Minibinder design against Prp from Fructilactobacillus florum

The binder covers a mostly helical surface of Prp, the ribosomal processing cysteine protease of Fructilactobacillus florum, where nonpolar side chains lie among polar and charged ones. All structures and binding outcomes described here are computed, and none is measured.

Target sequence: MIKAQIKKTKYGLSGFVITGHADAAAYGQDIVCAAVSALTITTANSLSQIAGLHPQIDQNETQGGYLAVQLSAVEQKNQRGQILLQNLQLGLAEIANEYQDYVTLQS

Starting binder, 80 residues: SSLLELLEYAKYYEDPLVGNAGATLKLLAERASRERFERLVRAHRELAREAGLSPEASRAFERVVEEAEREAEERFRRES

Substitutions are always in the binder. Each variant is made from the best design so far, called the parent, and compared with it. The first parent is the starting binder, which the prediction cannot place reliably on the target.

1. L27F exchanges a leucine in binder helix 2 for a larger aromatic residue. With the parent unplaced, L27 has no contacts that can be trusted. Following L27F, the complex with the target is predicted to be less stable. The variant has no dependable position either, so contacts cannot explain the loss. The parent stays.

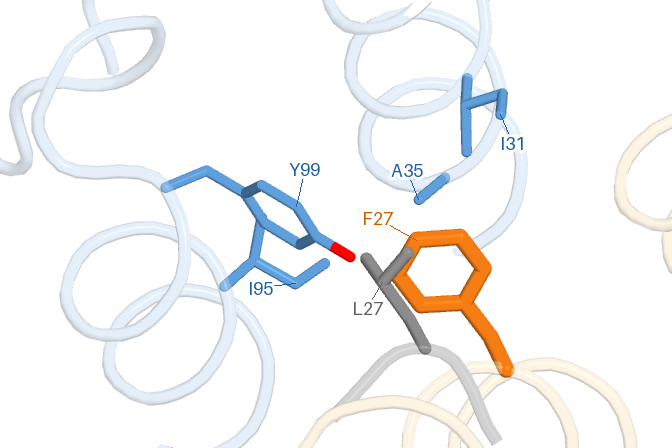
L27F beside target I31, A35, I95 and Y99, with the old side chain in gray, the new one in orange and target residues in blue. These views use one predicted model apiece and draw its polar contacts as dashes; the text goes by what most predictions agree on, which may be fewer bonds.

2. R36Y replaces a positively charged arginine in helix 3, also without assignable contacts, with a neutral tyrosine. Binding computed for R36Y is weaker. The binder is still unplaced, leaving it unclear whether the lost charge or the added ring matters. The substitution is dropped.

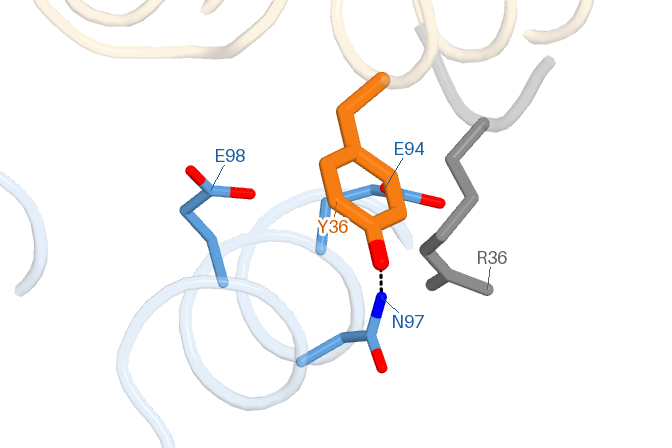
R36Y with target E94, N97 and E98.

3. A10V enlarges an alanine in helix 1 whose partners, if any, are unknown. For A10V, predicted binding to the target is higher. The binder now takes a defined position, with V10 resting against target A38 and T42. The extra methyl groups probably help seat helix 1 against these small side chains. A10V is carried forward.

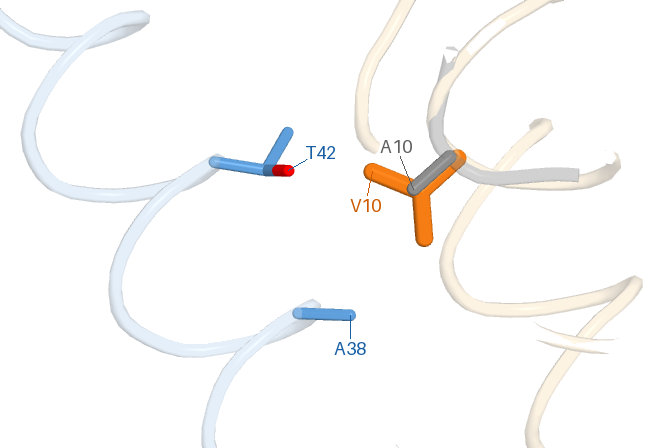
A10V with target A38 and T42.

4. E14S shortens a glutamate in the loop between helices 1 and 2, where it only grazes target I50. When E14S is introduced, the modelled complex is about as tight as before. S14 makes no lasting contact, which suggests that the glancing touch contributes little. The parent keeps E14.

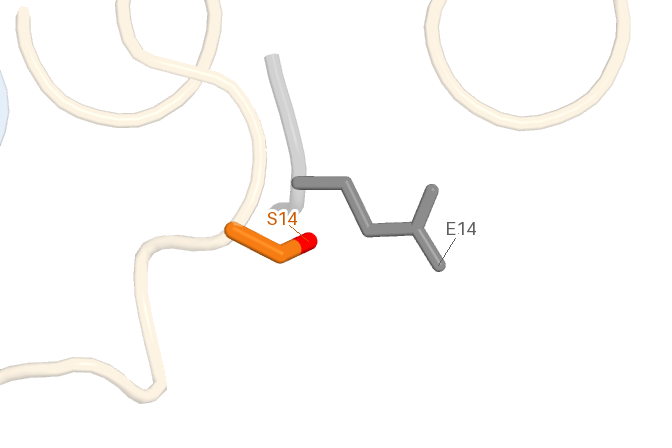
E14S, with no target residue near enough to draw.

5. A51V adds bulk in helix 3, where A51 lies against target I83 and hydrogen bonds through its backbone to target R80. Swapping in A51V is predicted to leave a far weaker binder. The variant no longer settles into a reliable position. Valine branches right beside the backbone, and that shape may crowd this spot or disturb the local helix. A51 stays.

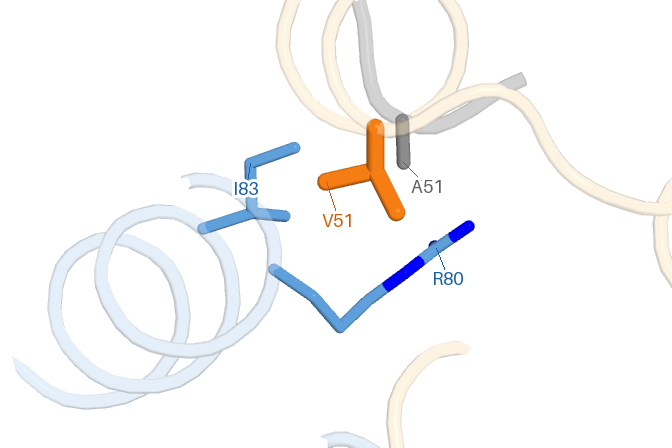
A51V laid onto the parent's pose, with target R80 and I83.

6. P16F replaces a proline near the start of helix 2 that sits against target S46, I50 and L84 and makes a backbone hydrogen bond to target N87. One would expect the P16F variant, compared with the parent, to bind the target much more weakly. No trustworthy placement remains. The compact proline probably both shapes the start of the helix and fits a space too tight for phenylalanine. It is retained.

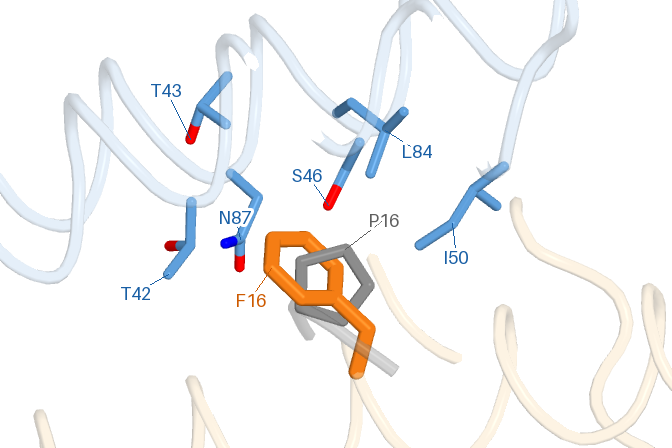
P16F with target T42, T43, S46, I50, L84 and N87.

7. N20A+L27V shrinks two side chains in helix 2. Binder N20 touches target L39 and N87, while binder L27 nestles among target I31, I95 and Y99. Following N20A+L27V, the predicted complex is far less stable. The binder loses its defined position. Alanine lacks the amide that can pair with polar partners, and valine reaches less far into a nonpolar patch, so either substitution could be responsible. Neither is kept.

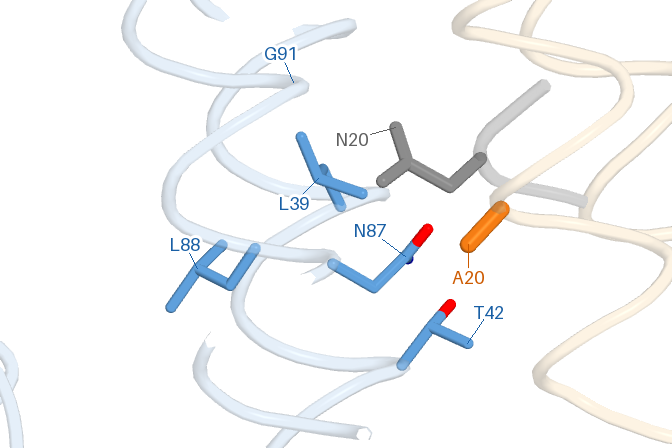
N20A with target L39, T42, N87, L88 and G91.

8. A51F puts an aromatic ring in place of the helix 3 alanine that meets target R80 and I83. Binding computed for A51F is much tighter. F51 lies against target I50, R80, I83 and L84, and the backbone hydrogen bond is gone. Elsewhere, binder T24 reaches target G91 and binder L47 reaches target L90, while binder L17 leaves target I83.

The ring probably covers a nonpolar patch that alanine leaves largely open, including the hydrocarbon stem of the arginine. Since valine fares so poorly here, reach and shape seem to matter more than hydrophobicity alone. The new parent is A10V+A51F.

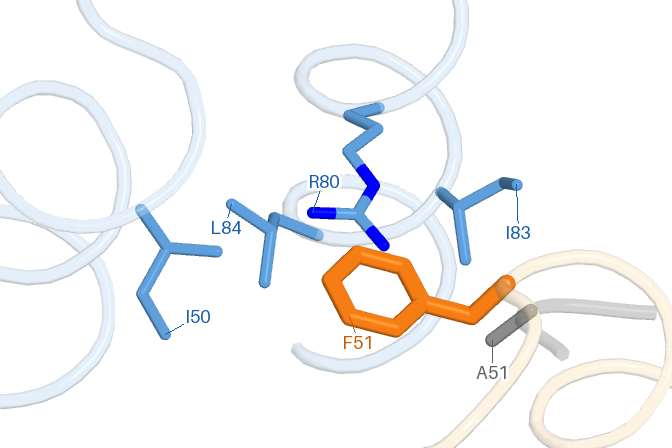
A51F with target I50, R80, I83 and L84.

9. L40V shortens a helix 3 leucine that leans on target E94. For L40V, modelled binding to the target is much higher. V40 still touches E94, and the contacts that change are in helix 2. Binder N20 gains a hydrogen bond to target T43 and gives up its packing on target N87 and its hydrogen bond to that residue's backbone. Binder L27 gains contact with target A35 and a backbone hydrogen bond to target Y99. The smaller side chain may let helix 2 settle more favorably. L40V joins the parent.

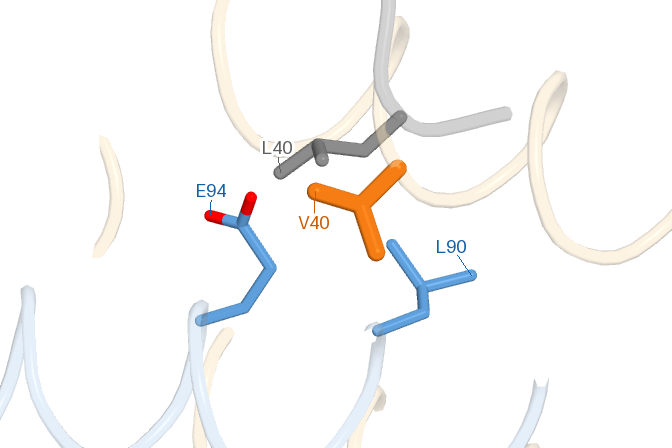
L40V with target L90 and E94.

10. K11R exchanges one positive side chain for another in helix 1, where K11 has no persistent target contact. When K11R is introduced, the predicted complex is essentially no different. R11 finds no partner either, so the extra hydrogen-bonding capacity of arginine apparently goes unused. K11 stays.

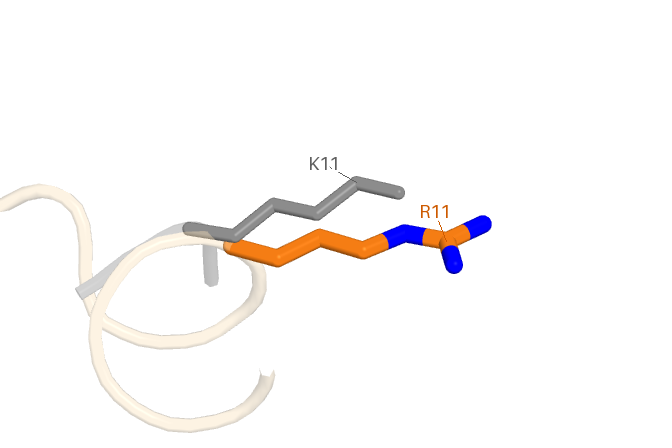
K11R, with no target residue close enough to show.

11. L7F enlarges a helix 1 leucine that makes no regular contact with the target. Swapping in L7F is expected to leave a roughly equally good binder. The ring also fails to engage the target, so it presumably buries no new surface there. The parent is unchanged.

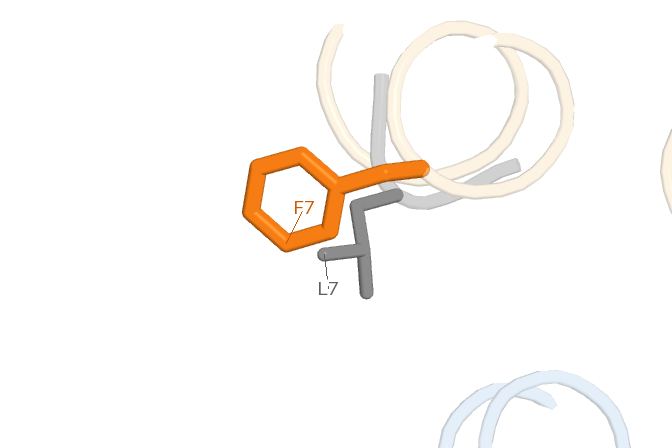
L7F, with no target residue within drawing range.

12. A60M lengthens an alanine in helix 4 that has no stable contact with the target. One would expect the A60M variant to bind about as tightly as the parent. M60 likewise stays clear of the target, consistent with a position outside the interface. It is not carried forward.

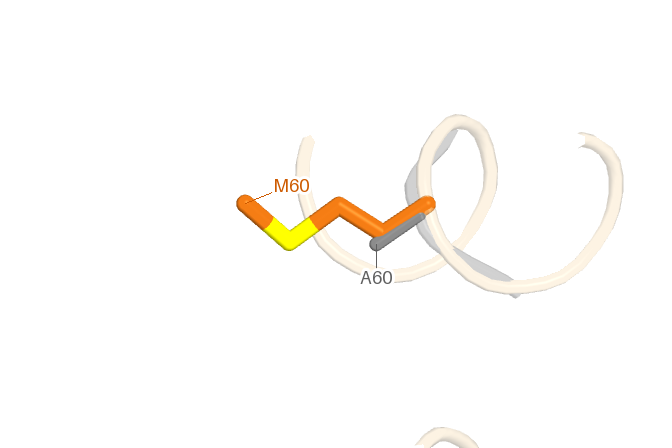
A60M, with no target residue nearby to draw.

13. K26F+H44R alters helices 2 and 3. Binder K26 has no lasting target contact, and binder H44 rests on target L90. Following K26F+H44R, the modelled complex is far less stable. F26 stays off the target, while R44 keeps L90 and adds a hydrogen bond to target N87. Binder N20 gains a hydrogen bond to target T42 and binder A23 meets target A35, but binder V10 loses target A38.

These contacts do not account for so large a drop, and the two substitutions cannot be separated. Added hydrogen bonds evidently do not guarantee a better prediction. Both substitutions are dropped.

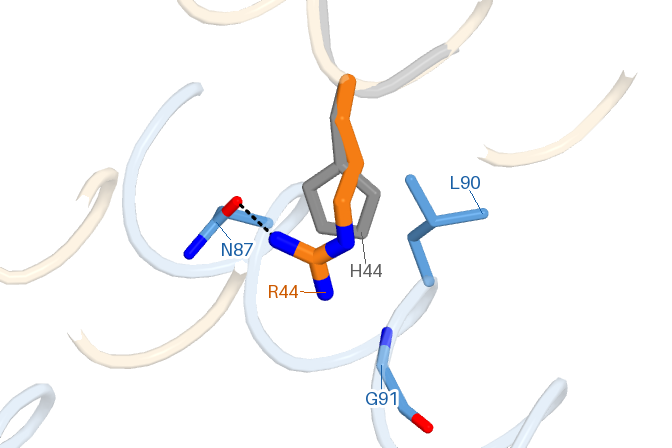
H44R with target N87, L90 and G91.

14. E14S is now made in the A10V+L40V+A51F parent, where the loop glutamate brushes target T42, S46 and I50. Binding computed for E14S is practically unaltered. S14 retains only a faint touch on T42. A similar result in two parents suggests that this side chain contributes little at the edge of the interface. E14 stays.

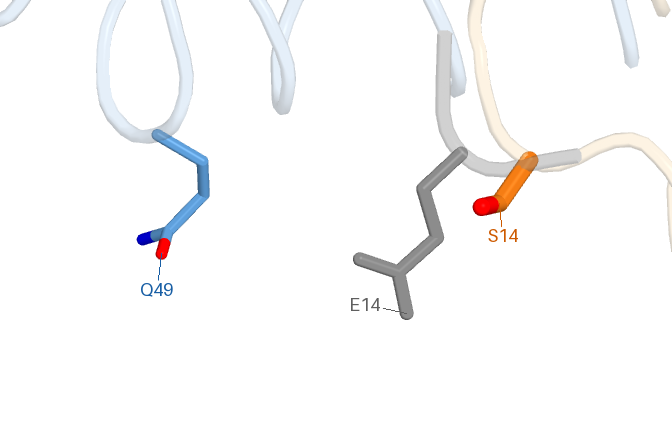
E14S with target Q49.

15. L7F+Y9E pairs the phenylalanine of variant 11 with a glutamate in place of a helix 1 tyrosine. Neither L7 nor Y9 holds a contact with the target in the parent. For L7F+Y9E, predicted binding is higher. F7 now lies on target A34 and A35, whose small side chains leave room for a ring, while E9 stays off the target. Binder L4 picks up target D30 and I31, and binder K11 hydrogen bonds to target S37. In exchange, binder V10 loses target A38, binder P16 loses target L84, and binder L17 loses target N87.

L7F alone makes no difference in this same parent, so Y9E appears to matter, perhaps by letting helix 1 shift and bring the ring onto the target. Y9E is not tested alone, so the gain belongs to the pair. Both are carried forward.

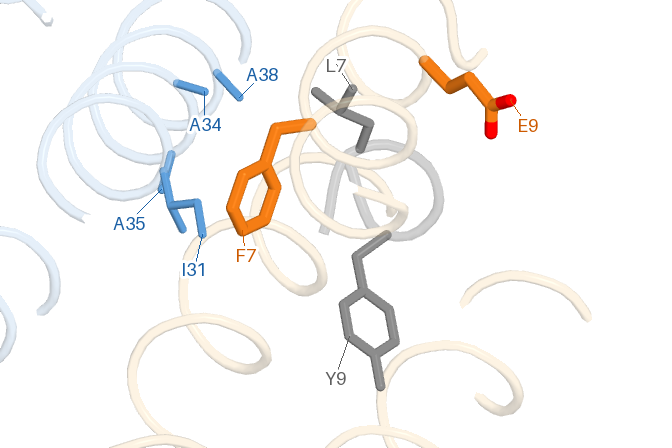
L7F+Y9E with target I31, A34, A35 and A38.

16. R36Q+F51S changes two helix 3 residues. Binder R36 forms a salt bridge with target E94, and binder F51 covers target I50, R80, I83 and L84. When R36Q+F51S is introduced, the predicted complex is much weaker. The binder can no longer be placed with confidence. Glutamine cannot form the salt bridge and serine cannot cover the nonpolar patch. Both losses plausibly hurt, though their shares are unknown. The parent stays.

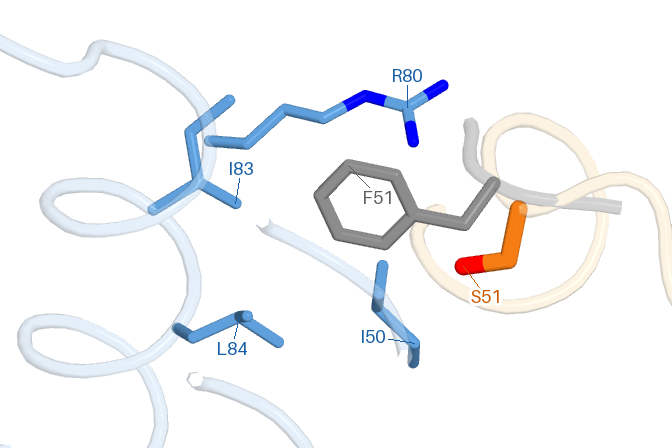
F51S laid onto the parent's pose, with target I50, R80, I83 and L84.

The best design overall is variant 15, which carries L7F+Y9E+A10V+L40V+A51F. It is predicted to bind far better than the starting binder, with a confidently modelled interface.

Final sequence: SSLLELFEEVKYYEDPLVGNAGATLKLLAERASRERFERVVRAHRELAREFGLSPEASRAFERVVEEAEREAEERFRRES

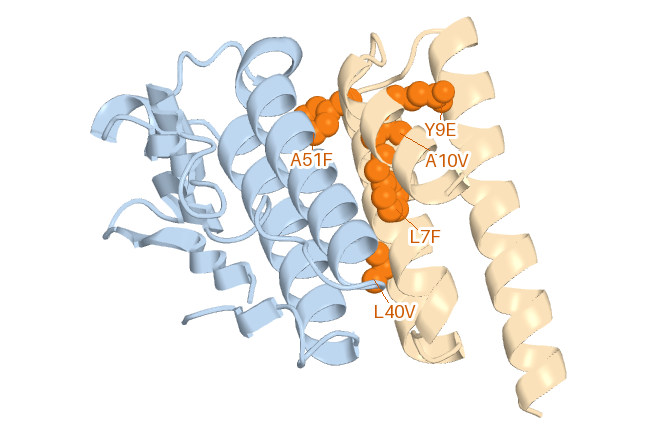
The whole final complex, with the target in pale blue, the binder in pale orange and the side chains that differ from the start as orange spheres.

The predictions favor a binder that covers the nonpolar patches of this surface and supplies polar partners between them. In helix 3, they favor a large aromatic residue at position 51, over target I50, R80, I83 and L84. Valine is preferred to leucine at position 40, beside target E94, with which binder R36 pairs its positive charge.

Helix 2 runs through the middle of the site. The favored design keeps compact P16 against target T42, N45, S46, Q49 and I50, and polar N20 hydrogen bonded to target T42, T43, N87 and the backbone of L39. Binder L27 and L28 provide aliphatic cover around target I95, and binder R31 meets target E98 and Y99.

In helix 1, the predictions favor F7 together with E9, with the ring on target A34 and A35, binder L3 and L4 on target I31, and binder K11 at target S37. Valine at position 10 helps establish a defined complex, although it is not among the final contacts. The substitutions tried at positions 11, 14 and 60 make little difference.

The predictions disfavor valine at position 51, phenylalanine at 16 and, in the starting binder, aromatic replacements at 27 and 36. They also strongly disfavor N20A+L27V, K26F+H44R and R36Q+F51S, each judged only as a pair.